User: How can a small helical binder cover a surface where exposed hydrophobic side chains lie among histidines and acidic groups, which are costly to strip of water? My target is a bacterial PIN domain-containing protein, and I am starting from a 78-residue minibinder.

Target: MILLDTHVWLWLLHNPSQLSEKARVAISTEEDRDGLLVSAISVWEVSVKASLGKLDIPLPIDEWYQLAKSHSGIIIEPLDPLDAIASSLLPEPFHKDPADRILVAISRRYQIPLVTCDAKILNYPHVETIW

Starting binder: SREHAEFVLSVVESMEEEGEQLTIQALVNRLIANGLEDPKAIKIAMQALYLIAMAVKQGASNKEVFRLAKEFLREEMQ

In silico complex, binder last:
Amino acid sequence: MILLDTHVWLWLLHNPSQLSEKARVAISTEEDRDGLLVSAISVWEVSVKASLGKLDIPLPIDEWYQLAKSHSGIIIEPLDPLDAIASSLLPEPFHKDPADRILVAISRRYQIPLVTCDAKILNYPHVETIW
Amino acid sequence: SREHAEFVLSVVESMEEEGEQLTIQALVNRLIANGLEDPKAIKIAMQALYLIAMAVKQGASNKEVFRLAKEFLREEMQ
């Protein structure tokens, strides 16, 4: 099982040519095995950015989500309050973005890699990443 | 994956034969009406929807949008 960050999830759904070779191989492997975990925090991020006109998605958010959650291998992880707490207790220094911190906390709790191209996460030594 | 791309392509080709405009909402409605439920077909469909959205945003004609969509789907069959 692997955890996708928001950008990786959007690229997987819509424009997978943007994925690195390592990310594409890991996603292809896990799609048919233990699955591709996507946090509810990424759903929130997409919904907020789409409502602000900062993210173009091809459908209204509710119709988009019904397809996105049913995409091959996708598992939507509800936000666990313990991951929200753990996000504030991550070993410092780390980036202050709440969504990034929650994704790292989830990745650490499940002991699974986080698929991300974000340099701030890639350079964080307390999470396993794929890119 | 060929089978799933063929499903989406058959819907797009049917819309073209009927003289329909290839819009995102029209394609989604047709896919659902033709039984879109397989997660692997949804995977291909979501990529096609984005490609159509980008082509329309860039001012592509209906004929060009159909051409681009069919090209993508035929590549997915290989």

Reply: It has to fit the nonpolar parts while leaving polar groups a partner or access to solvent. Here it approaches with helices 2 and 3. All structures and binding effects discussed are computed, not measured. Each design is compared with the incumbent, the best one so far.

User: Does editing the binder's Lys40 to Arg and Ile42 to Thr improve binding?

Reply: No, the prediction is a large regression. In the incumbent, Lys40 forms salt bridges with target Glu31 and Asp32, while Ile42 rests against target Leu67 and Ser70. The variant has no reliable bound structure, and the effects of these helix 3 edits cannot be separated.

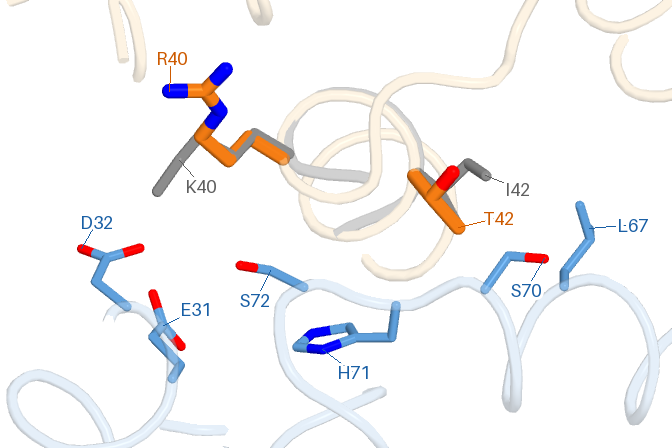
Lys40 to Arg and Ile42 to Thr, with old side chains gray, new ones orange, and target residues including Glu31, Asp32 and Leu67 blue. Only one of the repeated predictions is pictured each time, with dashes for its possible hydrogen bonds; only those that persist from model to model count as bonds in the text.

User: How does Met46 to Glu alter recognition of the target?

Reply: Predicted recognition worsens sharply. Met46, on helix 3, nestles among target Leu13, His14, Trp64, Leu67 and Ala68, with a backbone hydrogen bond to His14. No dependable pose emerges with glutamate, probably because burying a charge in this largely nonpolar pocket is expensive.

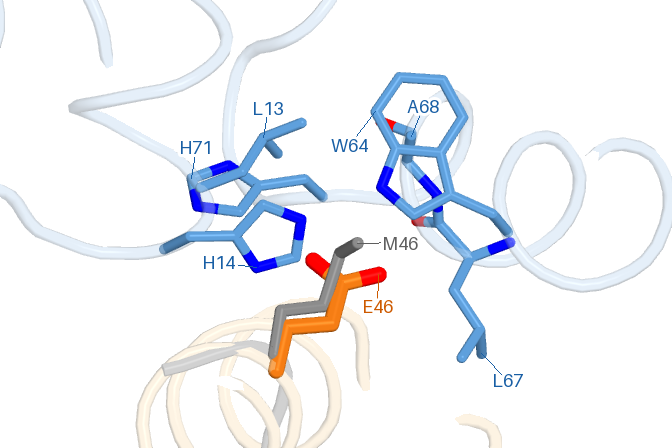
Met46 to Glu, laid onto the incumbent's pose, near target Leu13, Trp64 and Leu67.

User: With Met46 to Val, does the binder hold on as well as before?

Reply: No, it is expected to hold far less well, and its placement is uncertain. Valine is nonpolar but short and branched next to the backbone, so it may fail to fill the space methionine occupies.

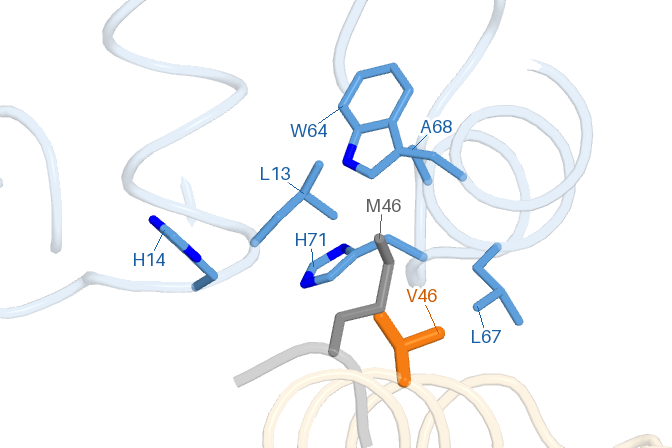
Met46 to Val among target Leu13, His14, Trp64 and Leu67.

User: Would leaving Gln25 to Met off my panel mean missing a better binder?

Reply: No, predicted binding declines steeply. Gln25, on helix 2, hydrogen-bonds to target Glu63. Methionine's side chain cannot donate that bond, a plausible cause, though there is no trustworthy pose to confirm it.

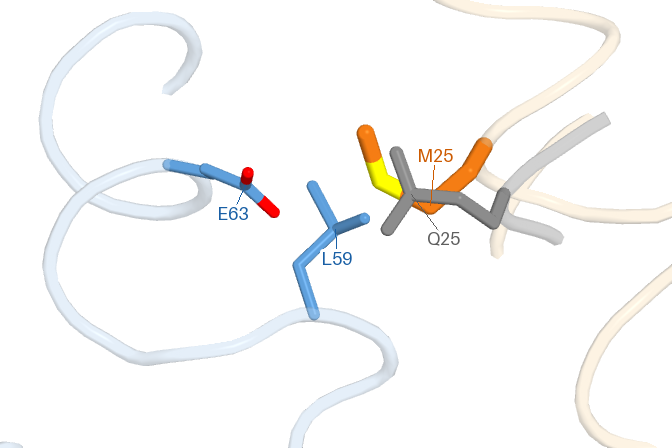
Gln25 to Met beside target Leu59 and Glu63.

User: Is Ala33 to Glu with Lys40 to Tyr an improvement?

Reply: No, it is a predicted regression. Binder position 33, on helix 2, makes no lasting contact with either side chain. Tyr40 hydrogen-bonds to target Asp32 and touches Ser72, but lysine's salt bridges are gone. The binder's Lys43 also loses target Ser72, and its Ala53 loses target Pro58.

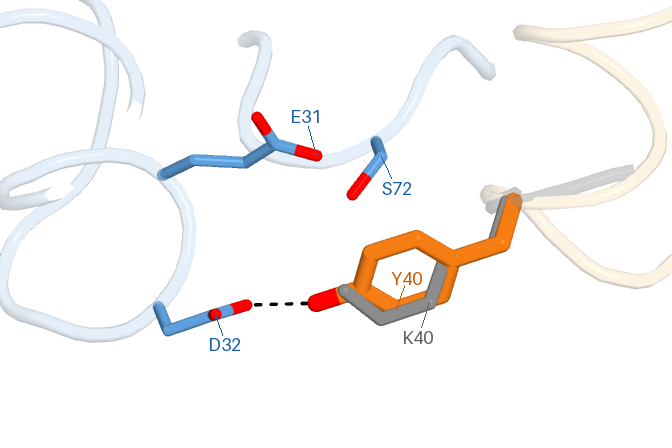
Lys40 to Tyr near target Glu31, Asp32 and Ser72.

User: What do Met46 to Leu and Leu49 to Pro together do to recognition?

Reply: Modelled recognition becomes much worse, with no convincing bound arrangement. Leu49 normally leans on target Pro58. Proline lacks the backbone hydrogen a helix needs and could distort helix 3, although this pair alone cannot assign blame.

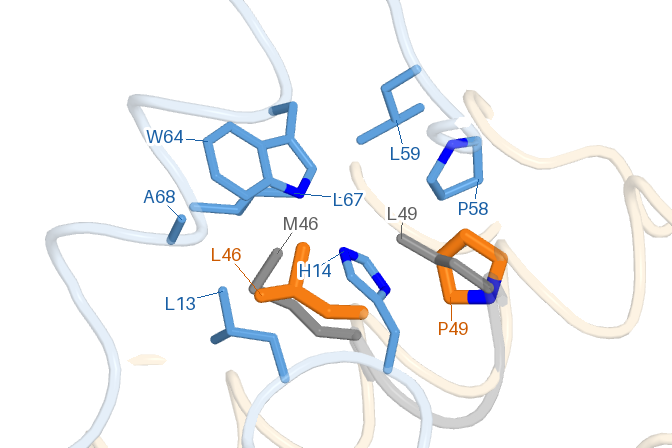
Met46 to Leu and Leu49 to Pro with target Leu13, Pro58, Leu59 and Trp64.

User: Does the binder keep its grip with Ile24 to Leu and Pro39 to Tyr?

Reply: No, its predicted grip is far weaker. Ile24 on helix 2 lies against target Pro58 and Leu59. Pro39 on helix 3 meets target Ser72, their backbones hydrogen-bonded. The variant cannot be placed reliably, so contacts do not reveal which edit matters.

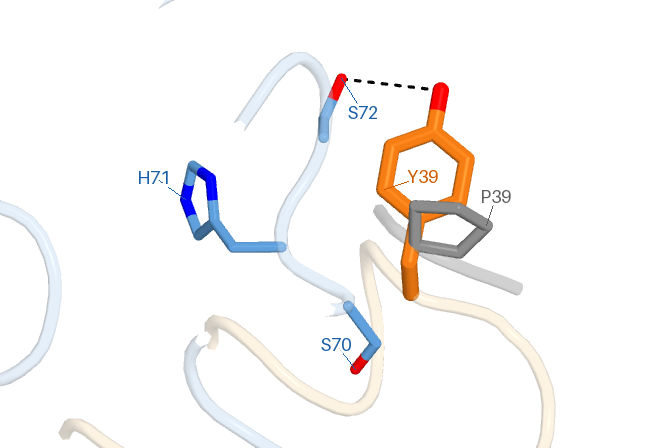
Pro39 to Tyr beside target Ser70, His71 and Ser72.

User: If I skip Lys40 to Tyr on its own, do I miss a better binder?

Reply: No, computed binding declines. Tyr40 again trades salt bridges to target Glu31 and Asp32 for a hydrogen bond to Asp32 and contact with Ser72. Binder Met46 loses target Trp64, and binder Ala53 loses target Pro58. This edit is thus harmful without Ala33 to Glu, suggesting that a neutral ring suits the acidic patch less than lysine does.

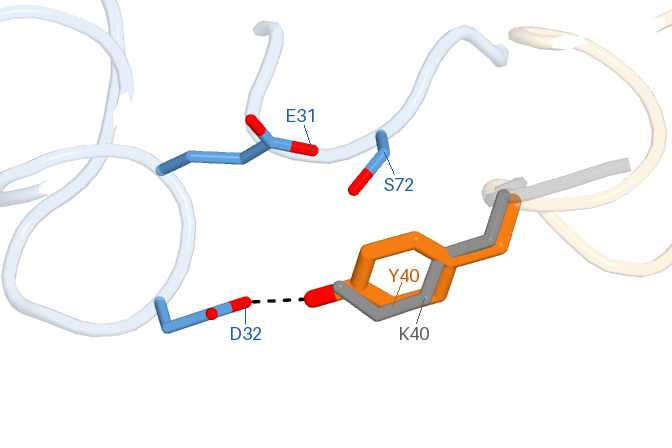
Lys40 to Tyr with target Glu31, Asp32 and Ser72.

User: Does Met46 to Leu alone improve binding?

Reply: No, predicted binding is about the same, so Met46 stays. Leucine keeps target Leu13, His14 and Leu67 and the backbone hydrogen bond, exchanging Trp64 and Ala68 for His71. Binder Ala53 slips off target Pro58. Leucine seems large and nonpolar enough for the pocket, which points to proline as the trouble in the earlier pairing.

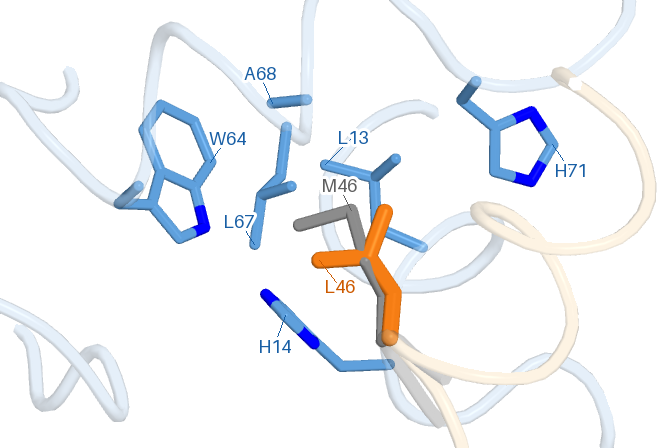
Met46 to Leu among target Leu13, His14, Leu67 and His71.

User: How does Ile42 to Phe affect recognition?

Reply: It worsens greatly in the prediction, and no well-defined complex results. The rigid ring may not fit where isoleucine sits against target Leu67 and Ser70, despite being hydrophobic.

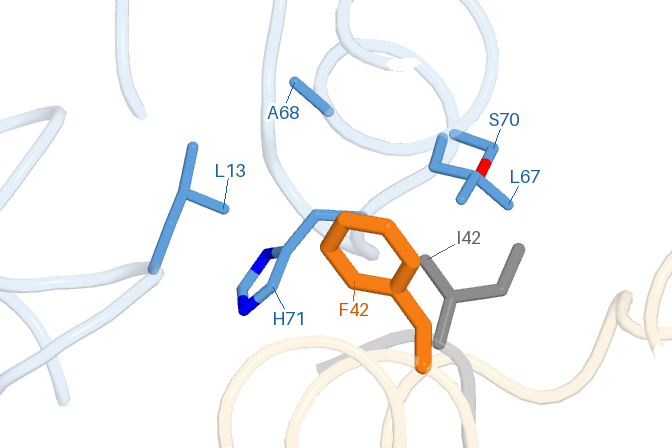
Ile42 to Phe near target Leu67, Ser70 and His71.

User: Does a design with Met46 to Ser and Tyr50 to Trp hold on as well?

Reply: No, its modelled hold is much poorer, and its pose is unresolved. Small, polar serine probably leaves methionine's pocket underfilled, while tryptophan enlarges a side chain that lies against target His14. Either could contribute.

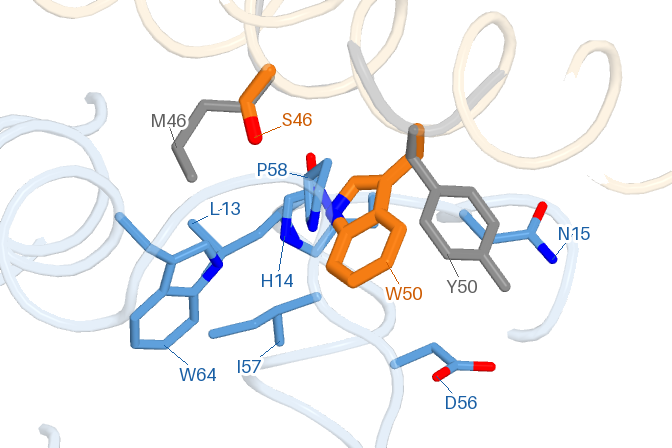
Met46 to Ser and Tyr50 to Trp, laid onto the incumbent's pose, near target Leu13, His14, Pro58 and Trp64.

User: Would dropping Leu49 to Ile cost me a better binder?

Reply: Yes, keep it: it is predicted to bind better and becomes the incumbent. Both isomers touch target Pro58, and binder Ala53 loosens its contact with that proline, so the contacts do not explain the gain. The different branching may simply fit the target loop more comfortably.

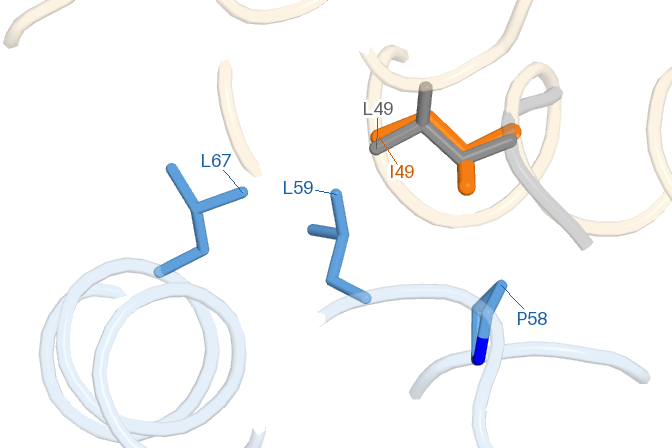
Leu49 to Ile beside target Pro58, Leu59 and Leu67.

User: Is Ile42 to His an improvement on this incumbent?

Reply: No, the computed result is a severe regression, without a credible pose. Histidine brings a polar ring to target Leu67. Taken with phenylalanine, this suggests the site prefers a compact aliphatic shape.

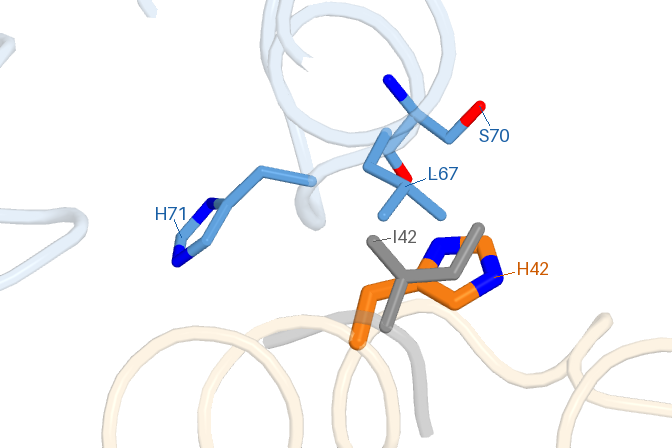
Ile42 to His beside target Leu67, Ser70 and His71.

User: How does Lys43 to Gln change recognition?

Reply: Predicted recognition is far worse. Lys43, on helix 3, runs along target Glu31, His71 and Ser72 and forms a salt bridge with Glu31. Glutamine retains only the His71 contact. Losing both charge and reach probably accounts for the drop.

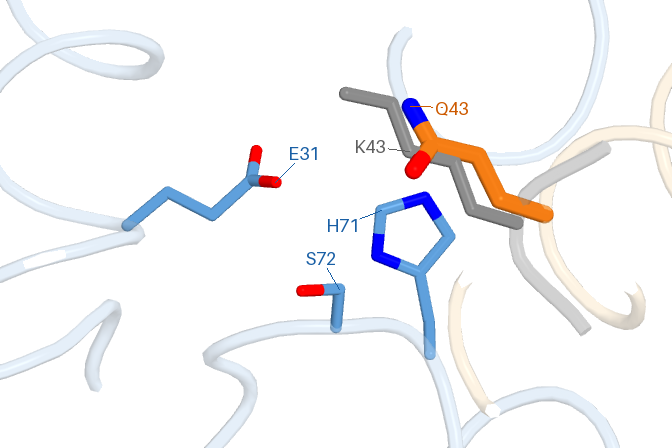
Lys43 to Gln near target Glu31, His71 and Ser72.

User: With Val28 to Tyr and Ala53 to His, does the binder hold on as well?

Reply: Yes, it is predicted to hold even better, and both edits join Ile49 in the incumbent. On helix 2, Val28 touches only target Leu59, whereas Tyr28 also reaches Glu63 and Leu67. On helix 3, Ala53 merely grazes target Pro58, whereas His53 sits against Pro58 and Asp56 and hydrogen-bonds to Asp56.

Meanwhile, binder Met46 loses its packing and backbone bond with target His14, and binder Tyr50 loses a contact with target Asn15. The wider coverage seems to outweigh this, but neither edit can be credited alone.

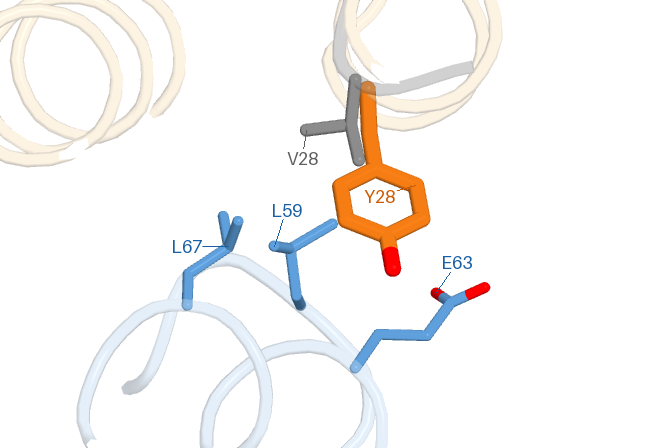
Val28 to Tyr with target Leu59, Glu63 and Leu67.

User: Would I miss a better binder by omitting Tyr28 to His with Met46 to Val?

Reply: No, binding is expected to decline. His28 keeps tyrosine's neighbours and adds a hydrogen bond to target Glu63. Val46 touches target Leu13 and Leu67 but no longer Trp64 or Ala68. That fits valine's earlier result, though His28 may share responsibility.

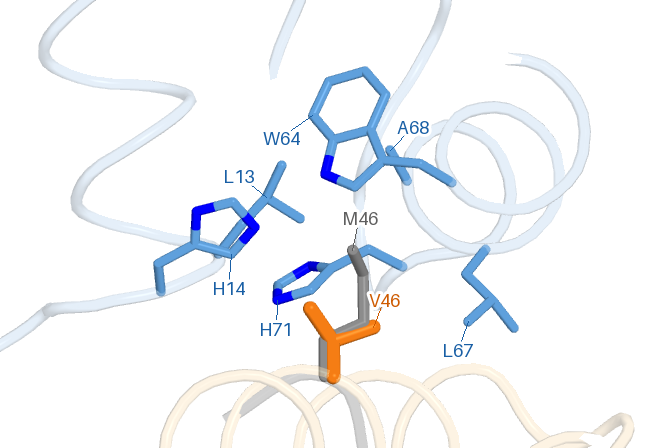
Met46 to Val near target Leu13, Trp64, Leu67 and Ala68.

User: Does Ile24 to Ala represent an improvement?

Reply: Yes, a predicted improvement, and it is carried forward. In the preceding incumbent, Ile24 contacts target Leu59. Ala24 touches target Pro58 instead, and binder Ile49 now reaches target Leu59. Trimming one side chain may let its neighbour settle closer to the loop.

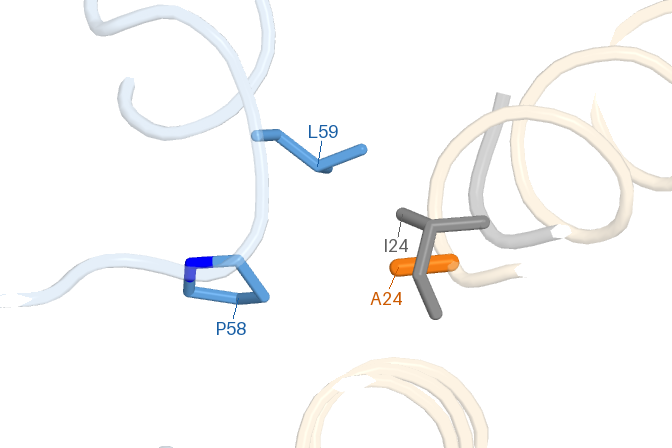
Ile24 to Ala beside target Pro58 and Leu59.

User: What does Pro39 to Glu do to recognition?

Reply: Modelled recognition is essentially unchanged, so Pro39 stays. Glutamate preserves the packing and the backbone hydrogen bond with target Ser72. A bond between backbones needs no particular side chain, which may explain the tolerance for this edit.

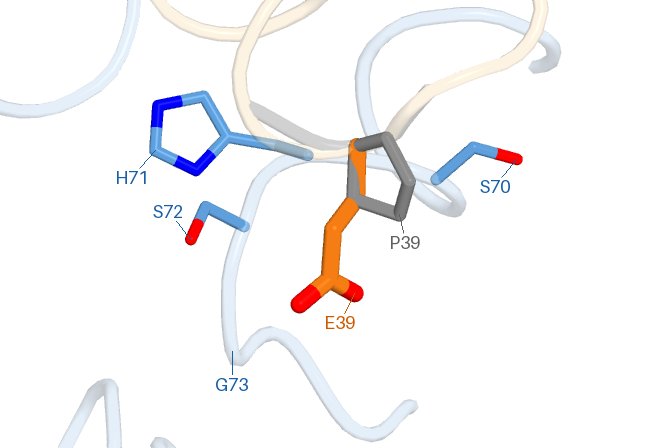
Pro39 to Glu near target Ser70, His71, Ser72 and Gly73.

User: Does the Ile42 to Tyr design hold on as well as the incumbent?

Reply: No, it is predicted to hold less well. Ile42 contacts target Leu67, Ser70 and His71, and tyrosine gives up His71. Binder Lys43 also loses packing against target Glu31 and Ser72, although binder Met46 regains target His14. Once more a ring seems to fit poorly, perhaps displacing its neighbour.

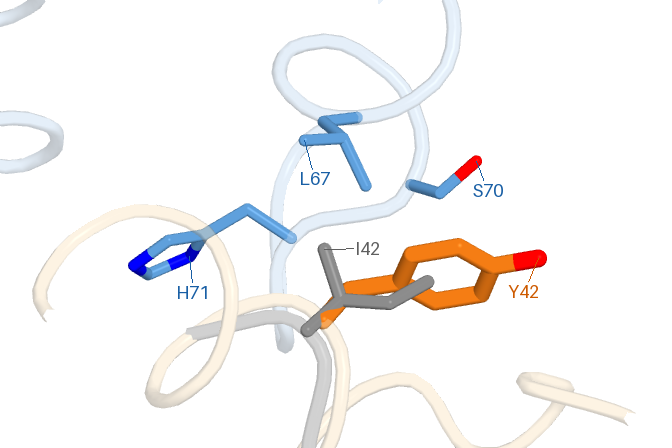
Ile42 to Tyr beside target Leu67, Ser70 and His71.

User: Which design comes out best overall?

Reply: The one combining Ile24 to Ala, Val28 to Tyr, Leu49 to Ile and Ala53 to His. Its predicted binding is far better than the starting design's, and its interface is modelled with confidence.

Final binder: SREHAEFVLSVVESMEEEGEQLTAQALYNRLIANGLEDPKAIKIAMQAIYLIHMAVKQGASNKEVFRLAKEFLREEMQ

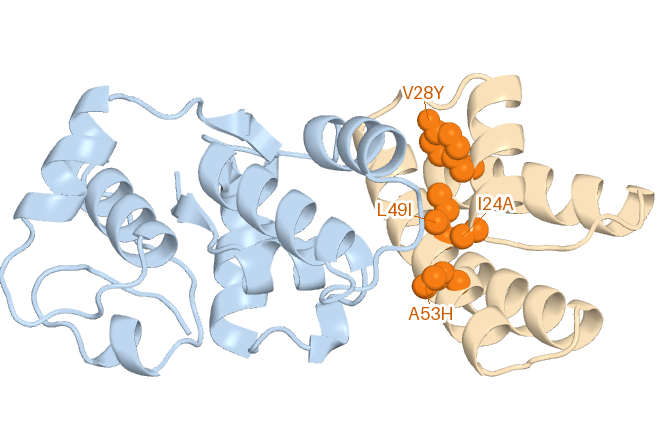
The whole final complex, with the target pale blue, the binder pale orange and side chains that differ from the start as orange spheres.

User: What does this target want from a binder?

Reply: The predictions favor well-fitted aliphatic side chains along binder helix 3: Ile42 against target Leu67, methionine or leucine at 46 in the pocket by target Leu13, and Ile49 on target Pro58 and Leu59. Nearby, they favor a small Ala24, and Tyr28 together with His53 to extend coverage toward target Glu63 and Asp56.

They also favor partners for the target's acids. Binder Lys40 and Lys43 pair with target Asp32 and Glu31, and binder Gln25 donates a hydrogen bond to target Glu63. Binder Lys57 pairs with target Asp56, though no edit tests it. Binder position 39 accepts proline or glutamate.

On these predictions, the things to avoid in the binder are rings at 42, short or charged side chains at 46, removing the charge at 40 or 43 or the donor at 25, and probably proline in the middle of helix 3.